# Substitutions in a helical minibinder directed at an FHA domain

The target is an FHA (forkhead-associated) domain-containing protein from Actinomycetota, possibly represented here by a single domain. The binder is a 66-residue minibinder.

Target sequence: MASLEIEGVEQTIDLQDKTEHTLGRMDSASHSYPDVDLNPFNAADAGVSRRHAKITRLGEDRYYVMDLSSTNYTFVNGEQLEPFEPKVLTDGDEILLGTLKLFFRA

Starting binder: EERRRRRFNERFARAVEGLMKLFREAGLDISVDEFDAIVAELKAMMEEEEAEELARKKKKKKKKKQ

Folding the sequences together gives this model.
């Protein structure tokens, strides 16, 4: 069951309900409504963009992440992603959105 | 500007190449129609980001002028 864990937070984010999840900060003034709103986890202080990254499921159980040209970049296991270039996710991968650290669980 | 358009086209082409490589390595048989829809959505997302960036630059120039 695919999910995201946030460093230091017991709550997990389920990725099973959709094939695509946009990660970012909800902002009604700019009509930003990401599938996963990271505001509750101090995303603004961590430099998370309104539309920061997108995680997509391929087939049964393969996932990739794509940076949506975020201001403070997306890193996977320390590697900075090129904007819009997909990166395959593996169980236990560290995803850094600005300074907000997440872990992918397959 | 011509240079900005070329940079957008290069970024878009690289993103499409990345998707093609990923689908091939995953062994996914994707129809031409499915692939076209994914690429169109990707392009729309990149165009929206470009427009937002241009709007921010225009606001910054007006603020600096005043």
């Amino acid at each position: 069951m695919a999910s995201l864990e946030i460093e230091g937070v017991e709550q997990t984010i389920d990725l099973q309900d959709k094939t695509e999840h946009t990660l970012g900060r909800m902002d009604s003034a700019s009509h930003s409504y990401p599938d996963v709103d990271l505001n509750p986890f101090n995303a603004a202080d961590a430099g998370v963009s309104r539309r920061h990254a997108k995680i997509t499921r391929l087939g049964e159980d393969r996932y990739y992440v794509m940076d949506l040209s975020s201001t403070n970049y997306t890193f996977v296991n320390g590697e900075q992603l090129e904007p819009f270039e997909p990166k395959v996710l593996t169980d236990g991968d560290e995803i850094l959105l600005g300074t907000l650290k997440l872990f992918f669980r397959a | 500007e011509e240079r900005r358009r070329r940079r957008f086209n290069e970024r878009f082409a690289r993103a499409v190449e990345g998707l093609m490589k990923l689908f091939r390595e995953a062994g996914l048989d994707i129809s031409v129609d499915e692939f076209d829809a994914i690429v169109a959505e990707l392009k729309a997302m990149m165009e929206e980001e470009e427009a937002e960036e241009l709007a921010r630059k225009k606001k910054k120039k007006k603020k600096k002028k005043q």

The site spans strand residues of the target, including E20, K54, L58, Y64 and M66, and loop residues, including R50, R51, S69, F84, P86 and V88. The starting binder meets it with two helices and their connecting loop. All structures and outcomes below are computational predictions about the interface, not measurements. Each trial modifies the current lead, initially the starting binder, and is compared with it.

## 1. A15L and L19N

With A15L and L19N in helix 1, predicted affinity increases. Binder L15 keeps the contact with target F84, offering more nonpolar surface than alanine. Binder L19 lay against target Y64, M66 and P86; in a shifted pose, N19 retains P86 and hydrogen-bonds to the F84 backbone. Either substitution could be responsible, and both are carried forward.

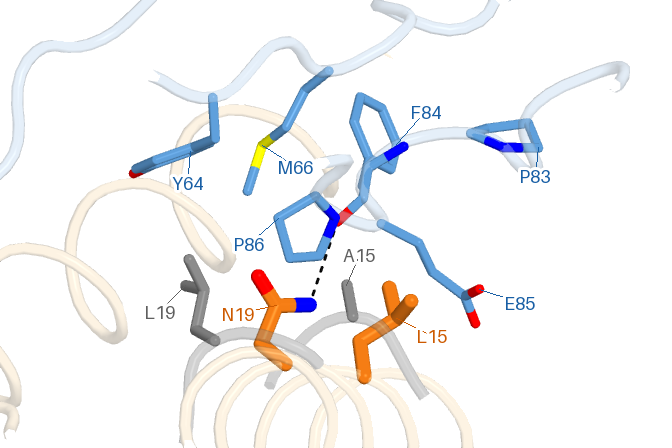
L19N and A15L near target Y64, M66, F84 and P86, with old side chains gray, new ones orange and target residues blue. Throughout, dashed lines are the polar contacts of just the one model drawn; the text goes by what most predictions agree on, which may be fewer bonds.

## 2. G18A

G18A comes out ahead in the prediction and joins the current lead. Glycine made no steady contact, whereas the alanine methyl rests on target P86 and may also stabilize helix 1. The pose shifts again: binder R11 and R14 form salt bridges with target E82, while N19 loses its hydrogen bond.

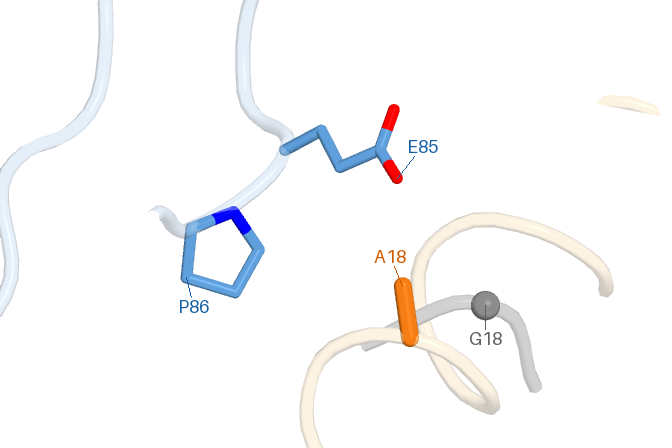
G18A beside target E85 and P86.

## 3. E41V, A44R and E52R

Together, E41V, A44R and E52R in helix 2 are predicted to be strongly deleterious and are discarded. Binder E41 had a salt bridge with target K54, despite lying near the like-charged E20; A44 and E52 had no steady contacts. The variant cannot be placed reliably, so contacts do not identify a cause.

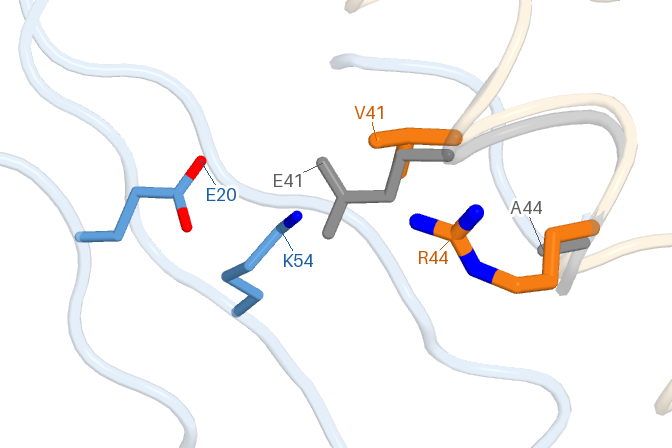
E41V and A44R near target E20 and K54, with the variant overlaid on the earlier pose.

## 4. L22F and F23H

The L22F and F23H variant comes out behind in the prediction and is set aside. Binder F22 keeps the leucine's contacts with target L58, Y64 and P86 and adds V88. H23, however, only grazes target L58, which F23 lay against. A smaller, more polar ring may suit this hydrophobic patch poorly, although neither change is tested alone.

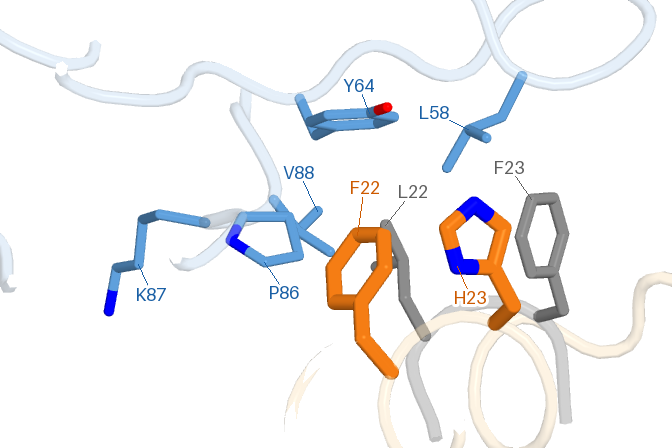
L22F and F23H near target L58, Y64, P86 and V88.

## 5. R11T and L28V

Predicted affinity decreases sharply with R11T and L28V, so neither is kept. In helix 1, T11 loses the arginine's salt bridge to target E82 and its hydrogen bond to the P83 backbone. In the binder's loop, V28 still touches target L58. The lost polar contacts are the more evident explanation.

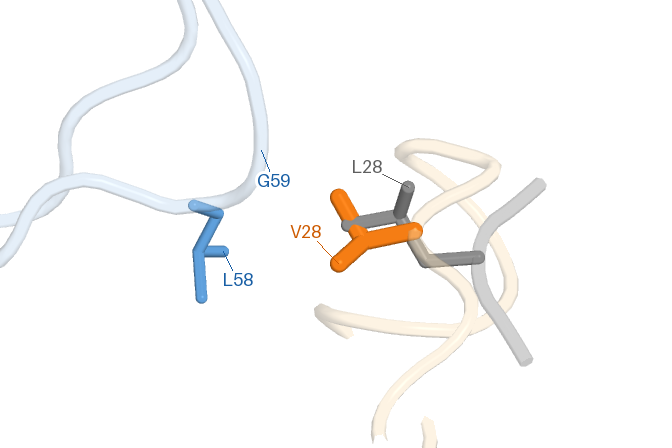
L28V beside target L58 and G59.

## 6. I38V, E41V and E52R

Combining I38V, E41V and E52R puts the design far behind in the prediction, and the current lead stands. Of these binder positions, only E41 had steady contacts, including its salt bridge to target K54. No dependable binding mode emerges. Trial 3 shares both E41V and E52R, casting suspicion on them without separating them.

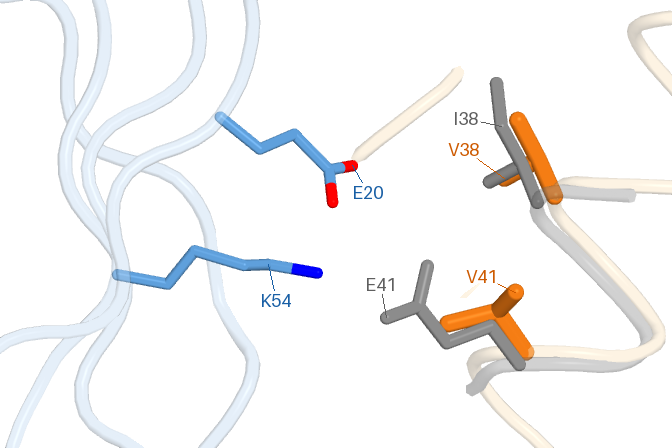
E41V and I38V, with target E20 and K54 and the variant overlaid on the earlier pose.

## 7. I38V, A44R and M45S

I38V, A44R and M45S are jointly predicted to be beneficial, and all enter the current lead. Binder positions 38 and 44 previously had no steady contacts; now V38 meets target L58 and Y64, and R44 pairs with target E20. S45 keeps the methionine's contact with target F84 and adds a hydrogen bond to K54.

As the pose shifts, binder R11 and R14 leave target E82, R11 settles against F84, and N19 regains its backbone hydrogen bond. The gain may reflect a better fit of helix 2, but no single substitution can be credited.

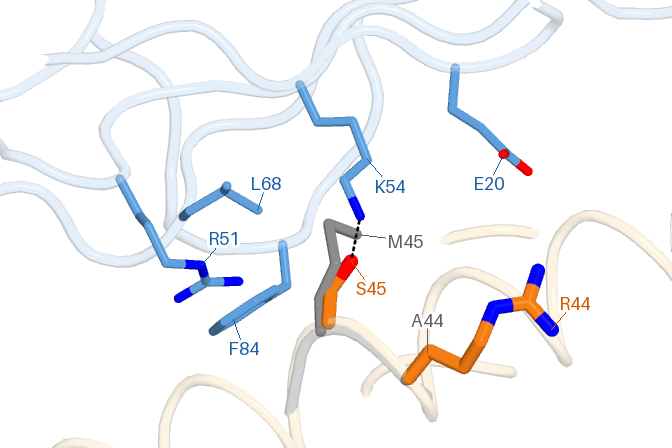
M45S and A44R near target E20, K54 and F84, with the old binder overlaid on the new pose.

## 8. V38W, E48Q and E49Q

V38W, E48Q and E49Q cause a large decrease in predicted affinity and are dropped. The variant has no reliable placement. Tryptophan may be too bulky where binder V38 met target L58 and Y64. The glutamines also remove charge from E48, which paired with target R51, and from E49, which hydrogen-bonded to target S69.

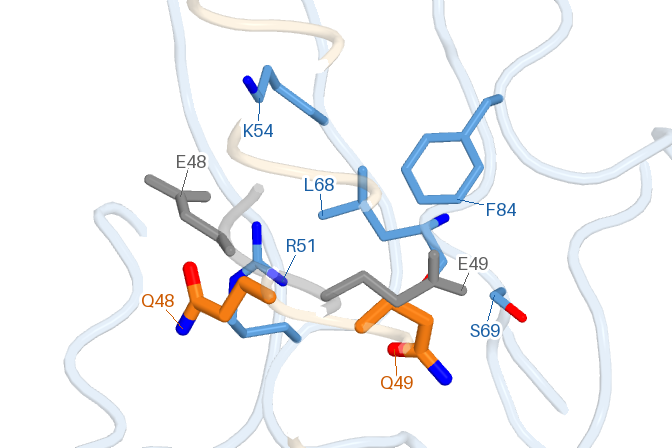
E49Q and E48Q near target R51, S69 and F84.

## 9. L22A and S45L

The pair L22A and S45L is predicted to be deleterious and is not retained. Binder A22 keeps target P86 but no longer reaches E85. L45 touches target L68 as well as F84, but cannot make the serine's hydrogen bond to K54. The added nonpolar contact apparently does not offset these losses.

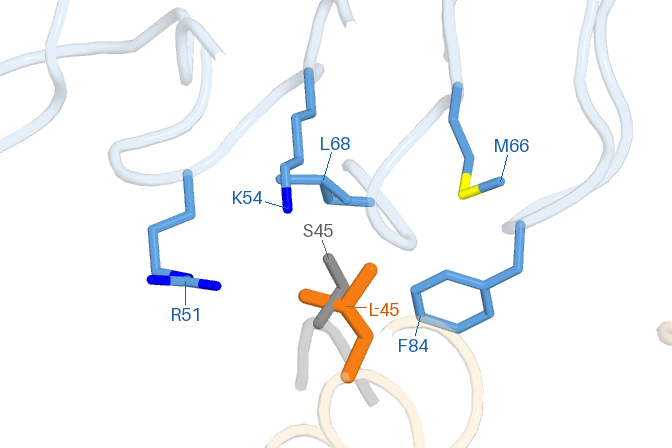
S45L near target K54, L68 and F84.

## 10. L15H and K59L

With L15H and K59L, the design comes out behind in the prediction, leaving the current lead unchanged. Binder H15 still touches target F84, but neighboring R11 no longer does. Position 59 in helix 2 has no steady contact in either form. Histidine may be a poorer partner than leucine for the nonpolar ring.

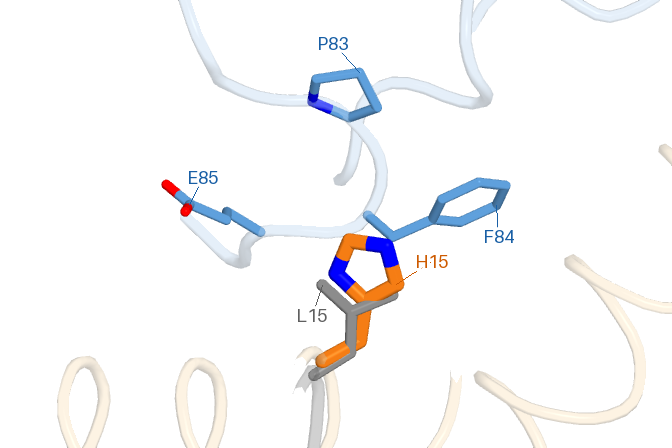
L15H beside target P83, F84 and E85.

## 11. L15F and V38Q

Predicted affinity decreases greatly with L15F and V38Q, and both are discarded. The modelled binding mode is uncertain. Phenylalanine could crowd target F84, where binder L15 sat, while glutamine brings a polar amide to the place V38 held against target L58 and Y64.

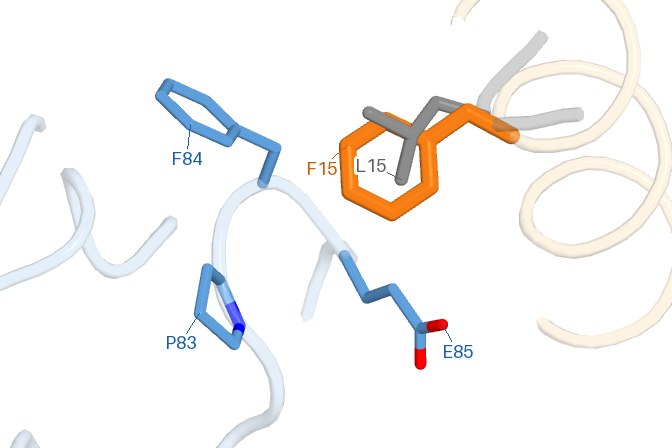
L15F near target P83, F84 and E85, with the variant overlaid on the earlier pose.

## 12. E41V and M46L

E41V with M46L comes out ahead in the prediction and becomes the current lead. Binder V41 gives up the salt bridge to target K54 but stays against E20, plausibly relieving repulsion between the two glutamates. L46 preserves the methionine's contact with target F84, and binder E52 gains a salt bridge to target R50.

Since E41V is tolerated here, E52R becomes the likelier culprit in trials 3 and 6, although those used an earlier lead.

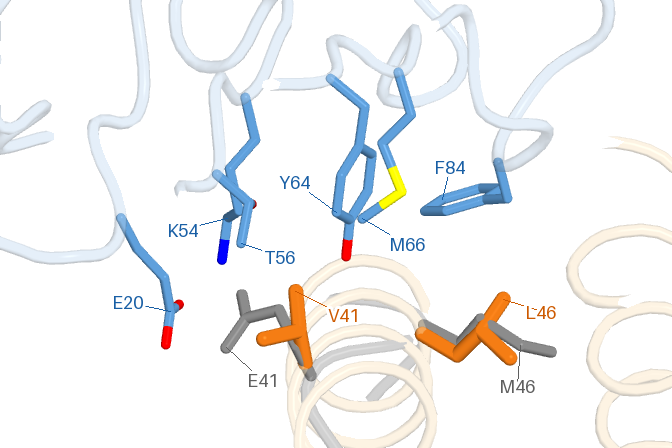
E41V and M46L near target E20, K54 and F84.

## 13. E49H

E49H is predicted to be neutral and is not adopted. Binder H49 touches target S69 and F84 but lacks the glutamate's hydrogen bond to S69. That bond appears dispensable when a ring occupies the same space.

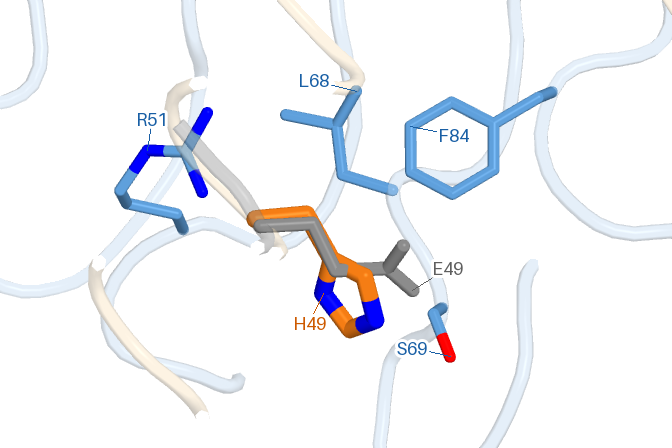
E49H near target R51, S69 and F84.

## 14. M20R and L28V

Predicted affinity is essentially unchanged by M20R and L28V, and the current lead stays. Binder position 20 in helix 1 has no steady contact before or after. V28 keeps target V88, while the leucine's contact with R62 is lost. This tolerance points toward R11T as the problem in trial 5, albeit in a different pose.

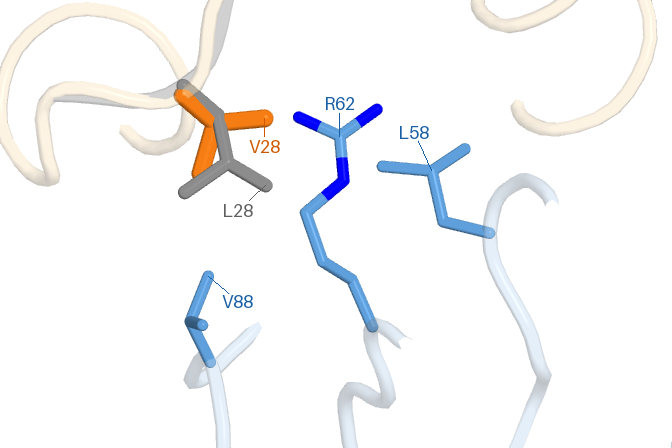
L28V near target L58, R62 and V88.

## 15. L46S

L46S alone is predicted to be strongly deleterious and is rejected. Binder L46 rested against target F84, which serine scarcely reaches, and the salt bridge from binder E52 to target R50 also disappears. This isolated change suggests that F84 needs a sizeable hydrophobic partner here.

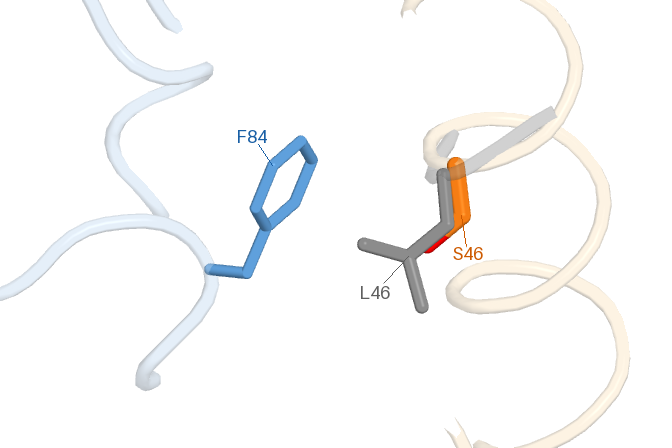
L46S beside target F84.

## 16. F23A and E48Y

The F23A and E48Y variant falls far behind in the prediction and is not kept. Binder F23 spanned target L58, Y64, P86 and V88, whereas E48 only brushed R51 and K54. The new complex is too uncertain to interpret, but removing the phenyl ring is the more plausible cause, consistent with trial 4.

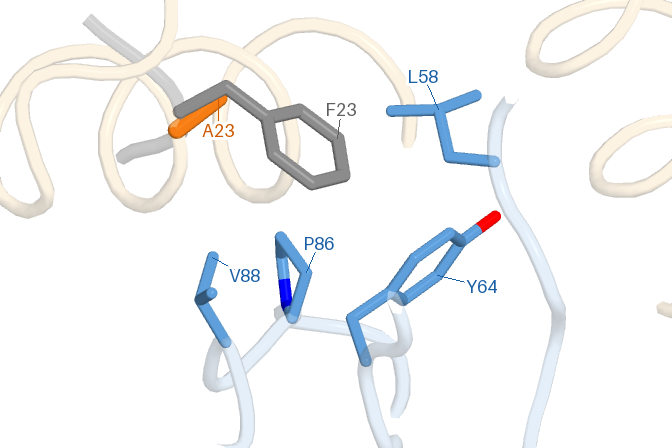
F23A near target L58, Y64, P86 and V88, with the variant overlaid on the earlier pose.

## 17. N19V and E52D

N19V and E52D decrease predicted affinity steeply, and neither is carried forward. The binder adopts a different pose in which neither new residue has a steady contact. V19 cannot reproduce the asparagine's hydrogen bond to the target F84 backbone, and the shorter D52 loses the salt bridges to target R50 and R51. Either loss could drive the rearrangement.

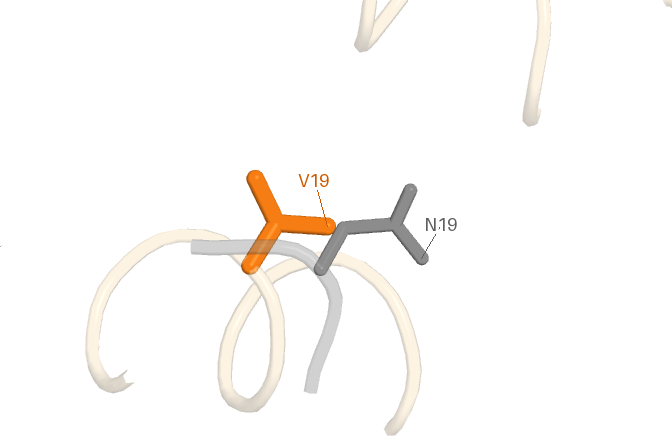
N19V, with the old binder overlaid on the new pose and no target residue close enough to draw.

## Final design and target preferences

The best design overall is that of trial 12, carrying A15L, G18A, L19N, I38V, E41V, A44R, M45S and M46L. It comes out far ahead of the start in the prediction, with a confidently modelled interface.

Final binder: EERRRRRFNERFARLVEANMKLFREAGLDISVDEFDAVVAVLKRSLEEEEAEELARKKKKKKKKKQ

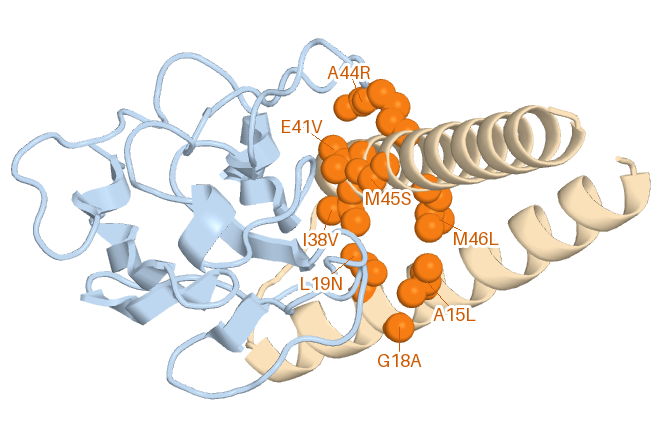
The final complex, with the target pale blue, the binder pale orange and substituted side chains as orange spheres.

The predictions favor nonpolar cover for target F84 from binder L15, L42 and especially L46. They also favor a large hydrophobic ring at binder position 23, spanning target L58, Y64, P86 and V88, flanked by L22 and a compact V38. Alanine is preferred to glycine at position 18.

Around this core, the favored binder residues are N19 for the target F84 backbone, S45 for K54, R44 and an uncharged V41 beside E20, and E52 for R50 and R51. Positions 20, 28 and 49 tolerate the changes tried in the final lead.

The clearest substitution to avoid is serine at position 46. Evidence from combined substitutions also argues against a small or polar residue at 23, a bulky or polar one at 38, aromatic rings at 15, threonine at 11, valine at 19, and shortening or reversing the charge of E52.